User: The target is a DUF3303 domain-containing protein from Cyanobacteriota.

Target sequence: MTFYELIWRGEGCGDAADLEEALAFFQELKPKTMDWQAVCADPQYSPTIRRYTSFEAFLDNEDEVETIHPSADLLQRFAPEGPDA

Starting nanobody sequence: DVQLVESGGGLVQAGGSLRLSCAASGFPLRLYITYWGRQAPGKGREWVSGISGRLGMIAYASSVKGRFTISRDNAKNTLYLQMNNLKPEDTALYYCARLLSLGGPDFLDYWGQGTQVTVSS

Predicted complex (target, then binder):
Amino acid sequence: MTFYELIWRGEGCGDAADLEEALAFFQELKPKTMDWQAVCADPQYSPTIRRYTSFEAFLDNEDEVETIHPSADLLQRFAPEGPDA
Amino acid sequence: DVQLVESGGGLVQAGGSLRLSCAASGFPLRLYITYWGRQAPGKGREWVSGISGRLGMIAYASSVKGRFTISRDNAKNTLYLQMNNLKPEDTALYYCARLLSLGGPDFLDYWGQGTQVTVSS
Repeated sequence: MTFYELIWRGEGCGDAADLEEALAFFQELKPKTMDWQAVCADPQYSPTIRRYTSFEAFLDNEDEVETIHPSADLLQRFAPEGPDA
Repeated sequence: DVQLVESGGGLVQAGGSLRLSCAASGFPLRLYITYWGRQAPGKGREWVSGISGRLGMIAYASSVKGRFTISRDNAKNTLYLQMNNLKPEDTALYYCARLLSLGGPDFLDYWGQGTQVTVSS
């Protein structure tokens, strides 16, 4: 089963079943005082998604098959209560 | 503060069973990838069993598959490892860890101090 690792502020912070769930998860982590433009402009946050072929592959330290750096625009569209755009 | 405290190790005869616990604080287990690892004297660290965050995906190293069972209690924020049919080669310091998987180099996992498991023949 494909495994998505979620990275926030340089740390692994969770997992997701697909990209949509991953983007939605980052909404729970965003500081309420910042919009996504501000978060993505600040390198200390660096929301990042890595895809692996399986959880075992991840634990065996195999290379990810894809790395995704979602844009502020994409993250805004995946707010749990709907996009603000 | 992230803190992981292992317990439940001890001396057991081959074929016996032990249940390890890892009390986590400073982060919710339900959201983070965590695992049990072990290190035998004079050897490198190896992962034994892991559980992912929200999805609860479970993996076992081939050497323990069918004998060990990982579980967690999210309400108690505690990770468990049930070890059955123990063998002398399972003798090691067992630790739980939260993965620091990063888009950059050189970050380390958070680890507990470990709990010793010694399996006598």

All structures and all gains, losses and neutral effects described here are computed rather than measured.

What do the binder swaps L31->F and R54->K do?

Expert: Together they are predicted to be neutral. Both old side chains rest against target F25, and neither replacement does, with F31 only grazing target C13 and G14. K54 keeps the backbone hydrogen bond to target D15 and trades a salt bridge with target E28 for one with E21. The starting sequence remains the working design.

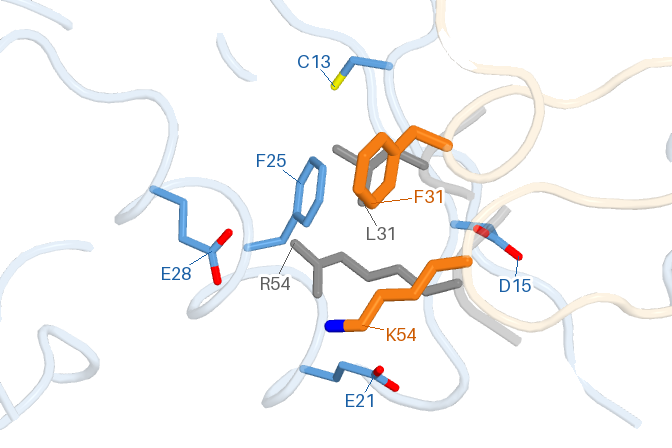
L31->F and R54->K near target C13, D15, E21, F25 and E28, with old side chains gray, new ones orange and target residues blue. In every panel, a dashed line is a polar contact in that particular model; some don't hold up in repeat predictions, and the text doesn't count them.

User: What about G103->S in CDR3?

Expert: Predicted binding is about the same. The glycine only brushes target R50, and serine finds no lasting partner, so the swap is not kept.

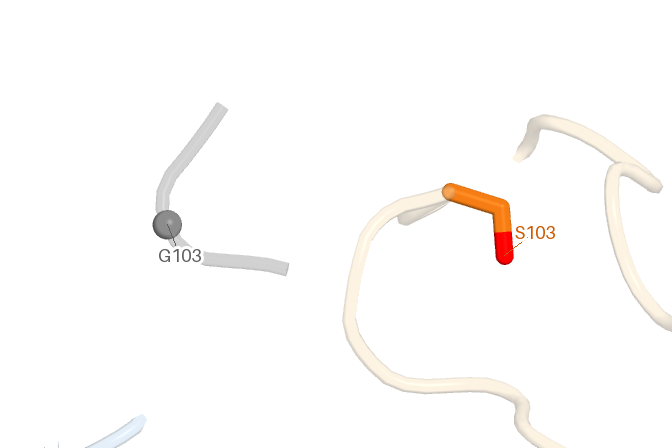
G103->S, with the old binder laid onto the new pose.

User: And R54->N in CDR2?

Expert: This is also predicted to be neutral. Asparagine gives up arginine's contacts with target E28 and F25, but keeps the backbone hydrogen bond to target D15 and adds a bond to that residue's main chain. These changes may offset each other, and the working design keeps R54.

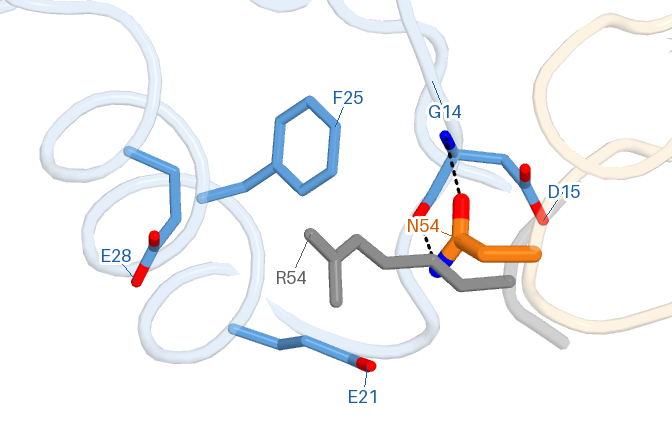
R54->N beside target G14, D15, E21, F25 and E28.

User: How does a design with S52->R and G103->L fare?

Expert: It is a poorer predicted binder and is set aside. Binder S52 sits against target F3, D15 and F55 and hydrogen bonds to D15, so arginine may be too bulky there. However, the new design cannot be placed reliably on the target, leaving its contacts and each swap's share uncertain.

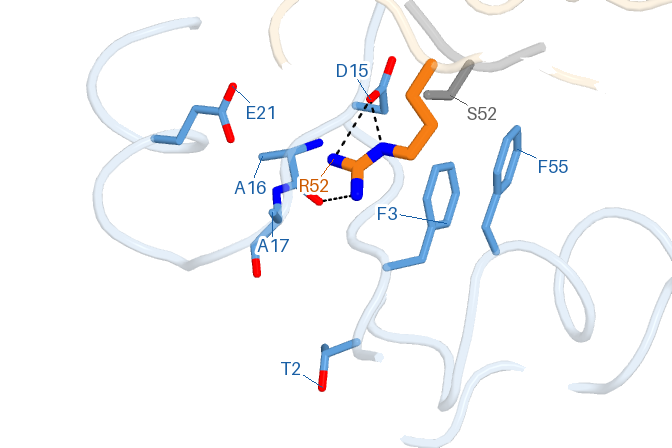
S52->R among target F3, D15, A16, A17 and F55.

User: What happens with S101->E in CDR3?

Expert: The predicted stability of the complex hardly changes. Serine lies loosely beside target E5, I7, E11, G12 and R50, while glutamate forms a salt bridge with R50. The acidic neighbors may cancel that attraction. The binder keeps S101.

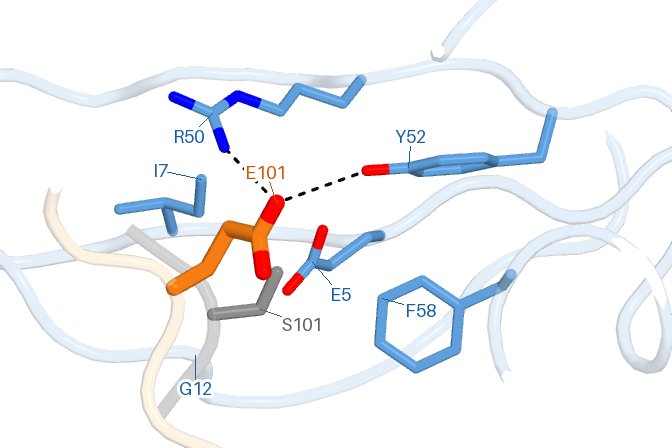
S101->E near target E5, I7, G12 and R50.

User: What does G53->R do in CDR2?

Expert: The design is predicted to bind more tightly. Glycine offers only a backbone hydrogen bond to target D15. Arginine keeps it, lies along the target strand from G12 to D15, hydrogen bonds to the G12 backbone and forms a salt bridge with target E5. A long, positive side chain plausibly suits this acidic surface well enough to outweigh the contacts that binder R98 and L100 lose with target E11. This becomes the working design.

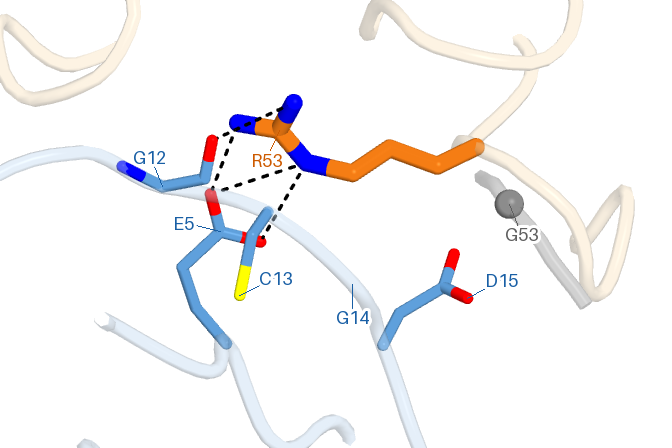
G53->R with target E5 and G12 through D15.

User: How about L102->R and D106->R, both in CDR3?

Expert: The pair is predicted to stabilize the complex. Binder L102 merely leans on target E11, whereas R102 forms a salt bridge with it. Binder D106 hydrogen bonds to target N61; R106 does too, while adding a backbone bond and lying against target F58 and N61. Charge pairing and added packing may both help, though their effects cannot be separated. Both swaps are carried forward.

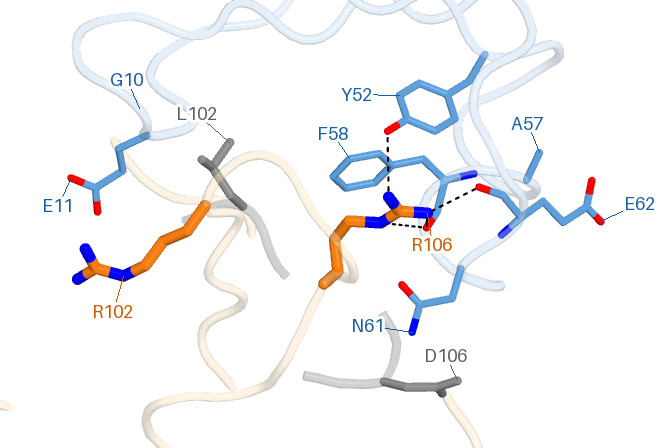
L102->R and D106->R near target E11, Y52, F58, N61 and E62.

User: What comes of G56->Y with L99->V?

Expert: This design is predicted to bind more weakly. In CDR2, Y56 reaches target M1, where glycine only skimmed target D15. In CDR3, V99 still meets target F58 as leucine did, though the shorter side chain may fit less snugly. Binder R53 also loses its packing against target G12 and C13. Either swap could be responsible, and neither is kept.

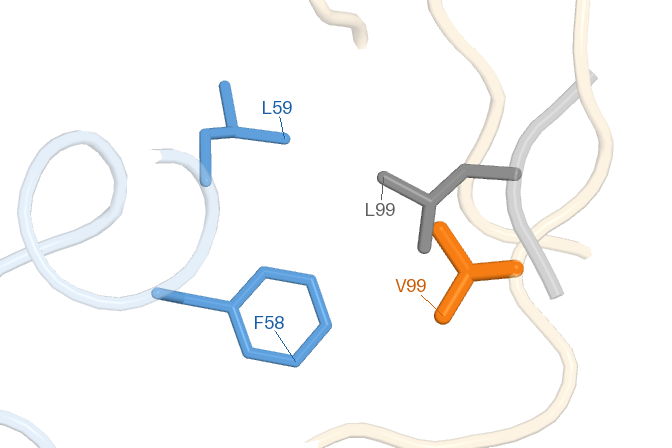
L99->V beside target F58 and L59.

User: What if R54->N is now combined with I58->E?

Expert: The combination is predicted to be beneficial and becomes the working design. Binder position 54 exchanges its salt bridge to target E28 for packing and hydrogen bonds with target D15. Binder E58, like the isoleucine before it, makes only glancing contact with target F55 and E56. Since R54->N alone is neutral in the starting design, the gain could come from I58->E or from the arginines added since. The contacts do not settle which.

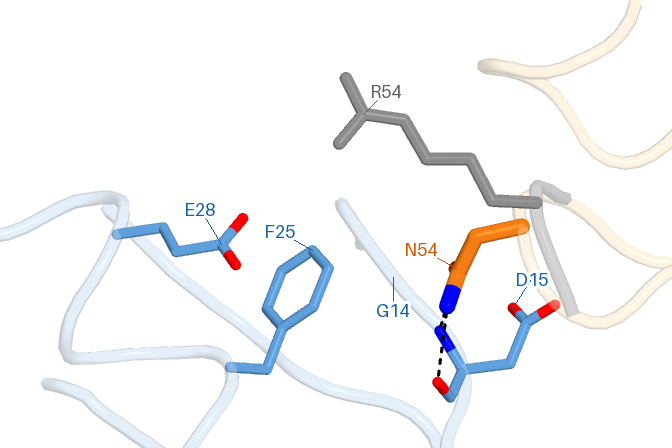
R54->N with target G14, D15, F25 and E28.

User: How do I51->M and R53->V compare with that?

Expert: They are predicted to destabilize the complex greatly. Binder position 51 stays at the fringe of target F55 with either side chain. V53 retains only the backbone bond to target D15, losing the salt bridges to target E5 and D15 and the packing along the strand, and the binder shifts its pose. Losing arginine is the likelier cause, though this pair does not isolate it. Both swaps are dropped.

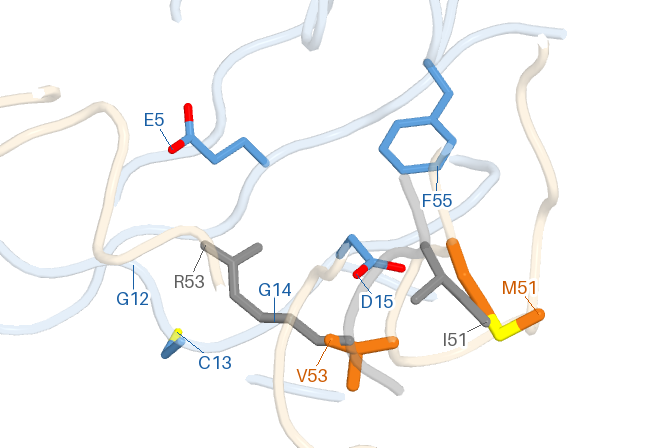
I51->M and R53->V near target E5, G12 through D15, and F55.

User: And R53->H together with R106->Y?

Expert: The predicted effect is neutral. Histidine lacks arginine's salt bridges but still covers target C13 and G14. Tyrosine gives up contacts with target Y52 and E62, while lying against target F58, L59 and N61 and hydrogen bonding to the L59 backbone. Each ring may be an adequate substitute, or a gain at one site may hide a loss at the other. The working design is unchanged.

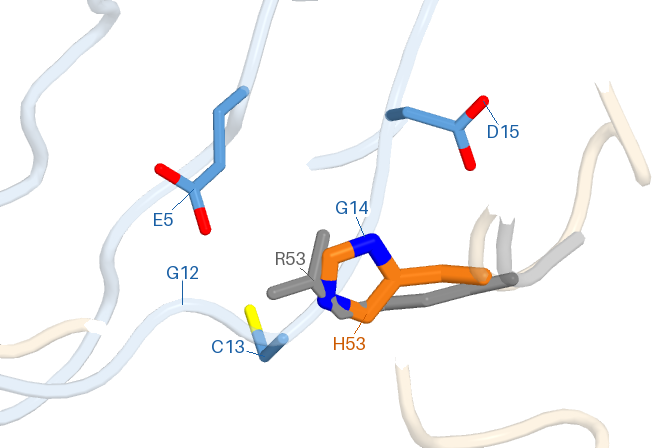
R53->H alongside target E5 and G12 through D15.

User: What is the result of R53->T with S101->N?

Expert: Weaker binding is predicted, so neither is adopted. Threonine hydrogen bonds to target D15 but cannot replace arginine's salt bridges or its reach along the strand. N101 keeps serine's main-chain bond to target G12 and rests against that residue, but loses the hydrogen bond to target E5. Both positions thus let go of E5, which may contribute to the decline.

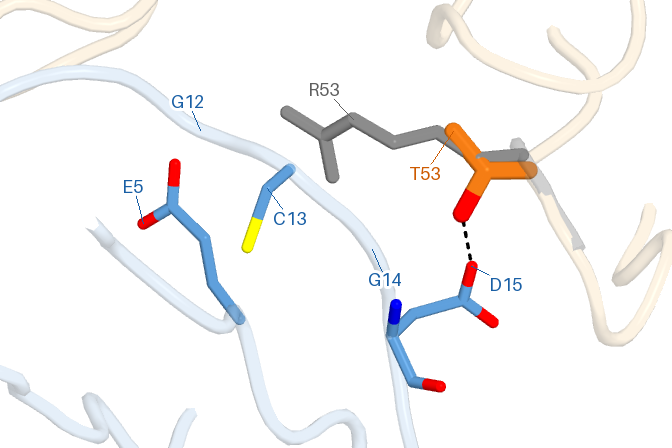
R53->T near target E5 and G12 through D15.

User: What about R53->G plus R106->E?

Expert: That pair is predicted to be strongly deleterious and is not kept. G53 holds only the backbone bond to target D15. E106 has no steady partner, whereas R106 engages target Y52, F58, N61 and E62. Removing two positive charges and adding a negative one probably suits this acidic target poorly.

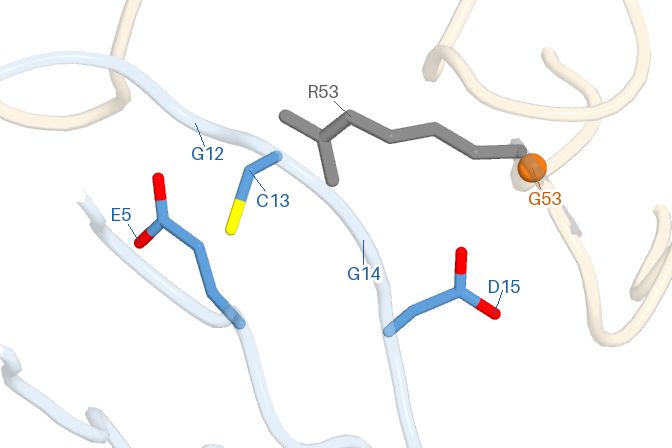
R53->G with target E5 and G12 through D15.

User: How does S52->R fare alongside G104->D?

Expert: It gives a far poorer predicted binder, and the working design stands. R52 replaces serine's hydrogen bond to target D15 with a salt bridge and presses against target F3, A17 and F55. But the pose moves, and binder R53 loses its hold on target E5, G12 and C13. In CDR3, D104 makes no lasting contact, where glycine lightly touched target R50. The bulk of R52 may displace its neighbor, although the aspartate could also contribute.

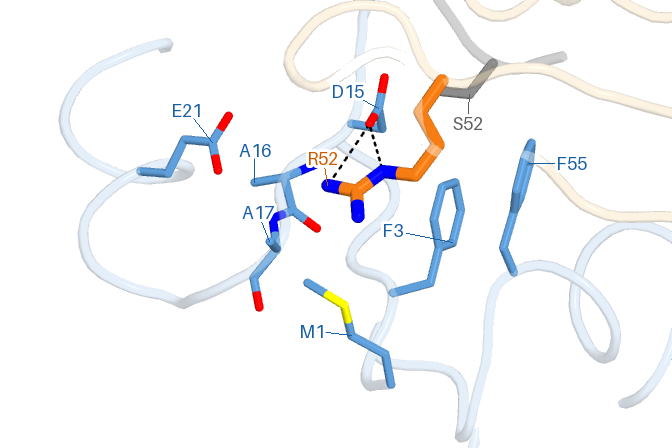
S52->R among target M1, F3, D15, A16, A17 and F55.

User: What does R53->N do by itself?

Expert: The design is predicted to bind much more weakly. Asparagine still touches target G14 and hydrogen bonds with target D15, but both salt bridges and the packing against target G12 and C13 disappear. A short, uncharged side chain apparently cannot do arginine's job here, so R53 stays.

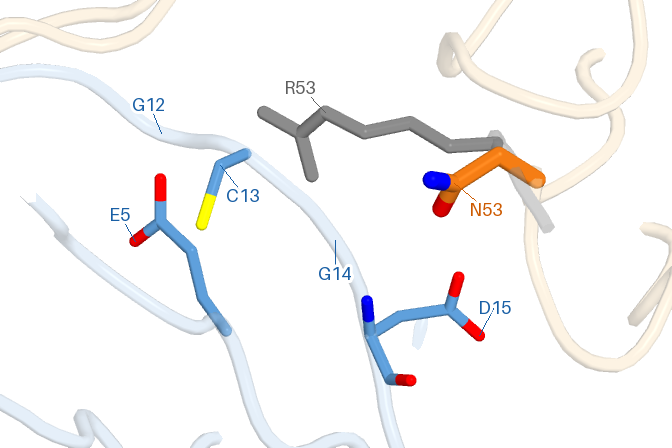
R53->N beside target E5 and G12 through D15.

User: And R53->G alone?

Expert: It is predicted to destabilize the complex severely and is not adopted. Only the backbone bond to target D15 survives at this position, and binder S101 also loses its hydrogen bond to target E5. With binder R106 still present, this shows that removing the R53 side chain is enough for a large predicted loss.

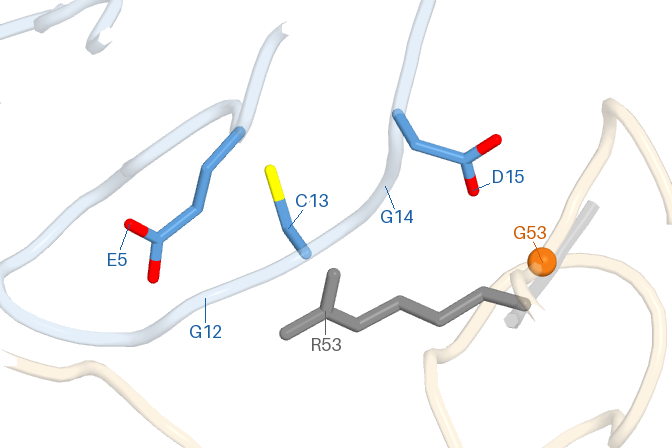
R53->G shown with target E5 and G12 through D15.

User: Which design comes out best overall?

Expert: It is the working design carrying G53->R, R54->N, I58->E, L102->R and D106->R. It is a far better predicted binder than the start, with moderate confidence in the modelled interface.

Its sequence is: DVQLVESGGGLVQAGGSLRLSCAASGFPLRLYITYWGRQAPGKGREWVSGISRNLGMEAYASSVKGRFTISRDNAKNTLYLQMNNLKPEDTALYYCARLLSRGGPRFLDYWGQGTQVTVSS

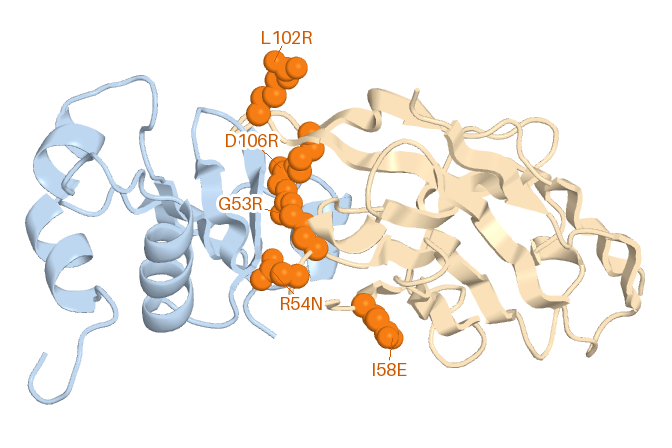
The whole final complex, with the target pale blue, the binder pale orange and the side chains that differ from the start as orange spheres.

User: What does this target want from a binder?

Expert: The predictions favor long, positive side chains facing its acidic surface. The clearest case is binder R53, which lies along target G12 to D15 and pairs with target E5 and D15. Binder R102, at target E11, and R106, against target Y52, F58 and N61, are favored as a pair. H53 with Y106 does about as well as the arginines it replaces, suggesting that ring packing can stand in for some charge.

The favored design also places small polar side chains at binder S52 and N54, around target D15, and at binder S101, by target E5, though N54 shows a gain only alongside binder E58. Binder I33, W47, M57, A59 and L99 cover the hydrophobic patch of target F3, F55, F58 and L59, but none is varied alone.

The predictions argue against glycine or short side chains at binder position 53. On the weaker evidence of paired swaps, they also discourage arginine at 52, acidic residues at 104 or 106, and Y56 with V99. An added salt bridge is not enough by itself, especially if binder R53 loses its hold on the target strand.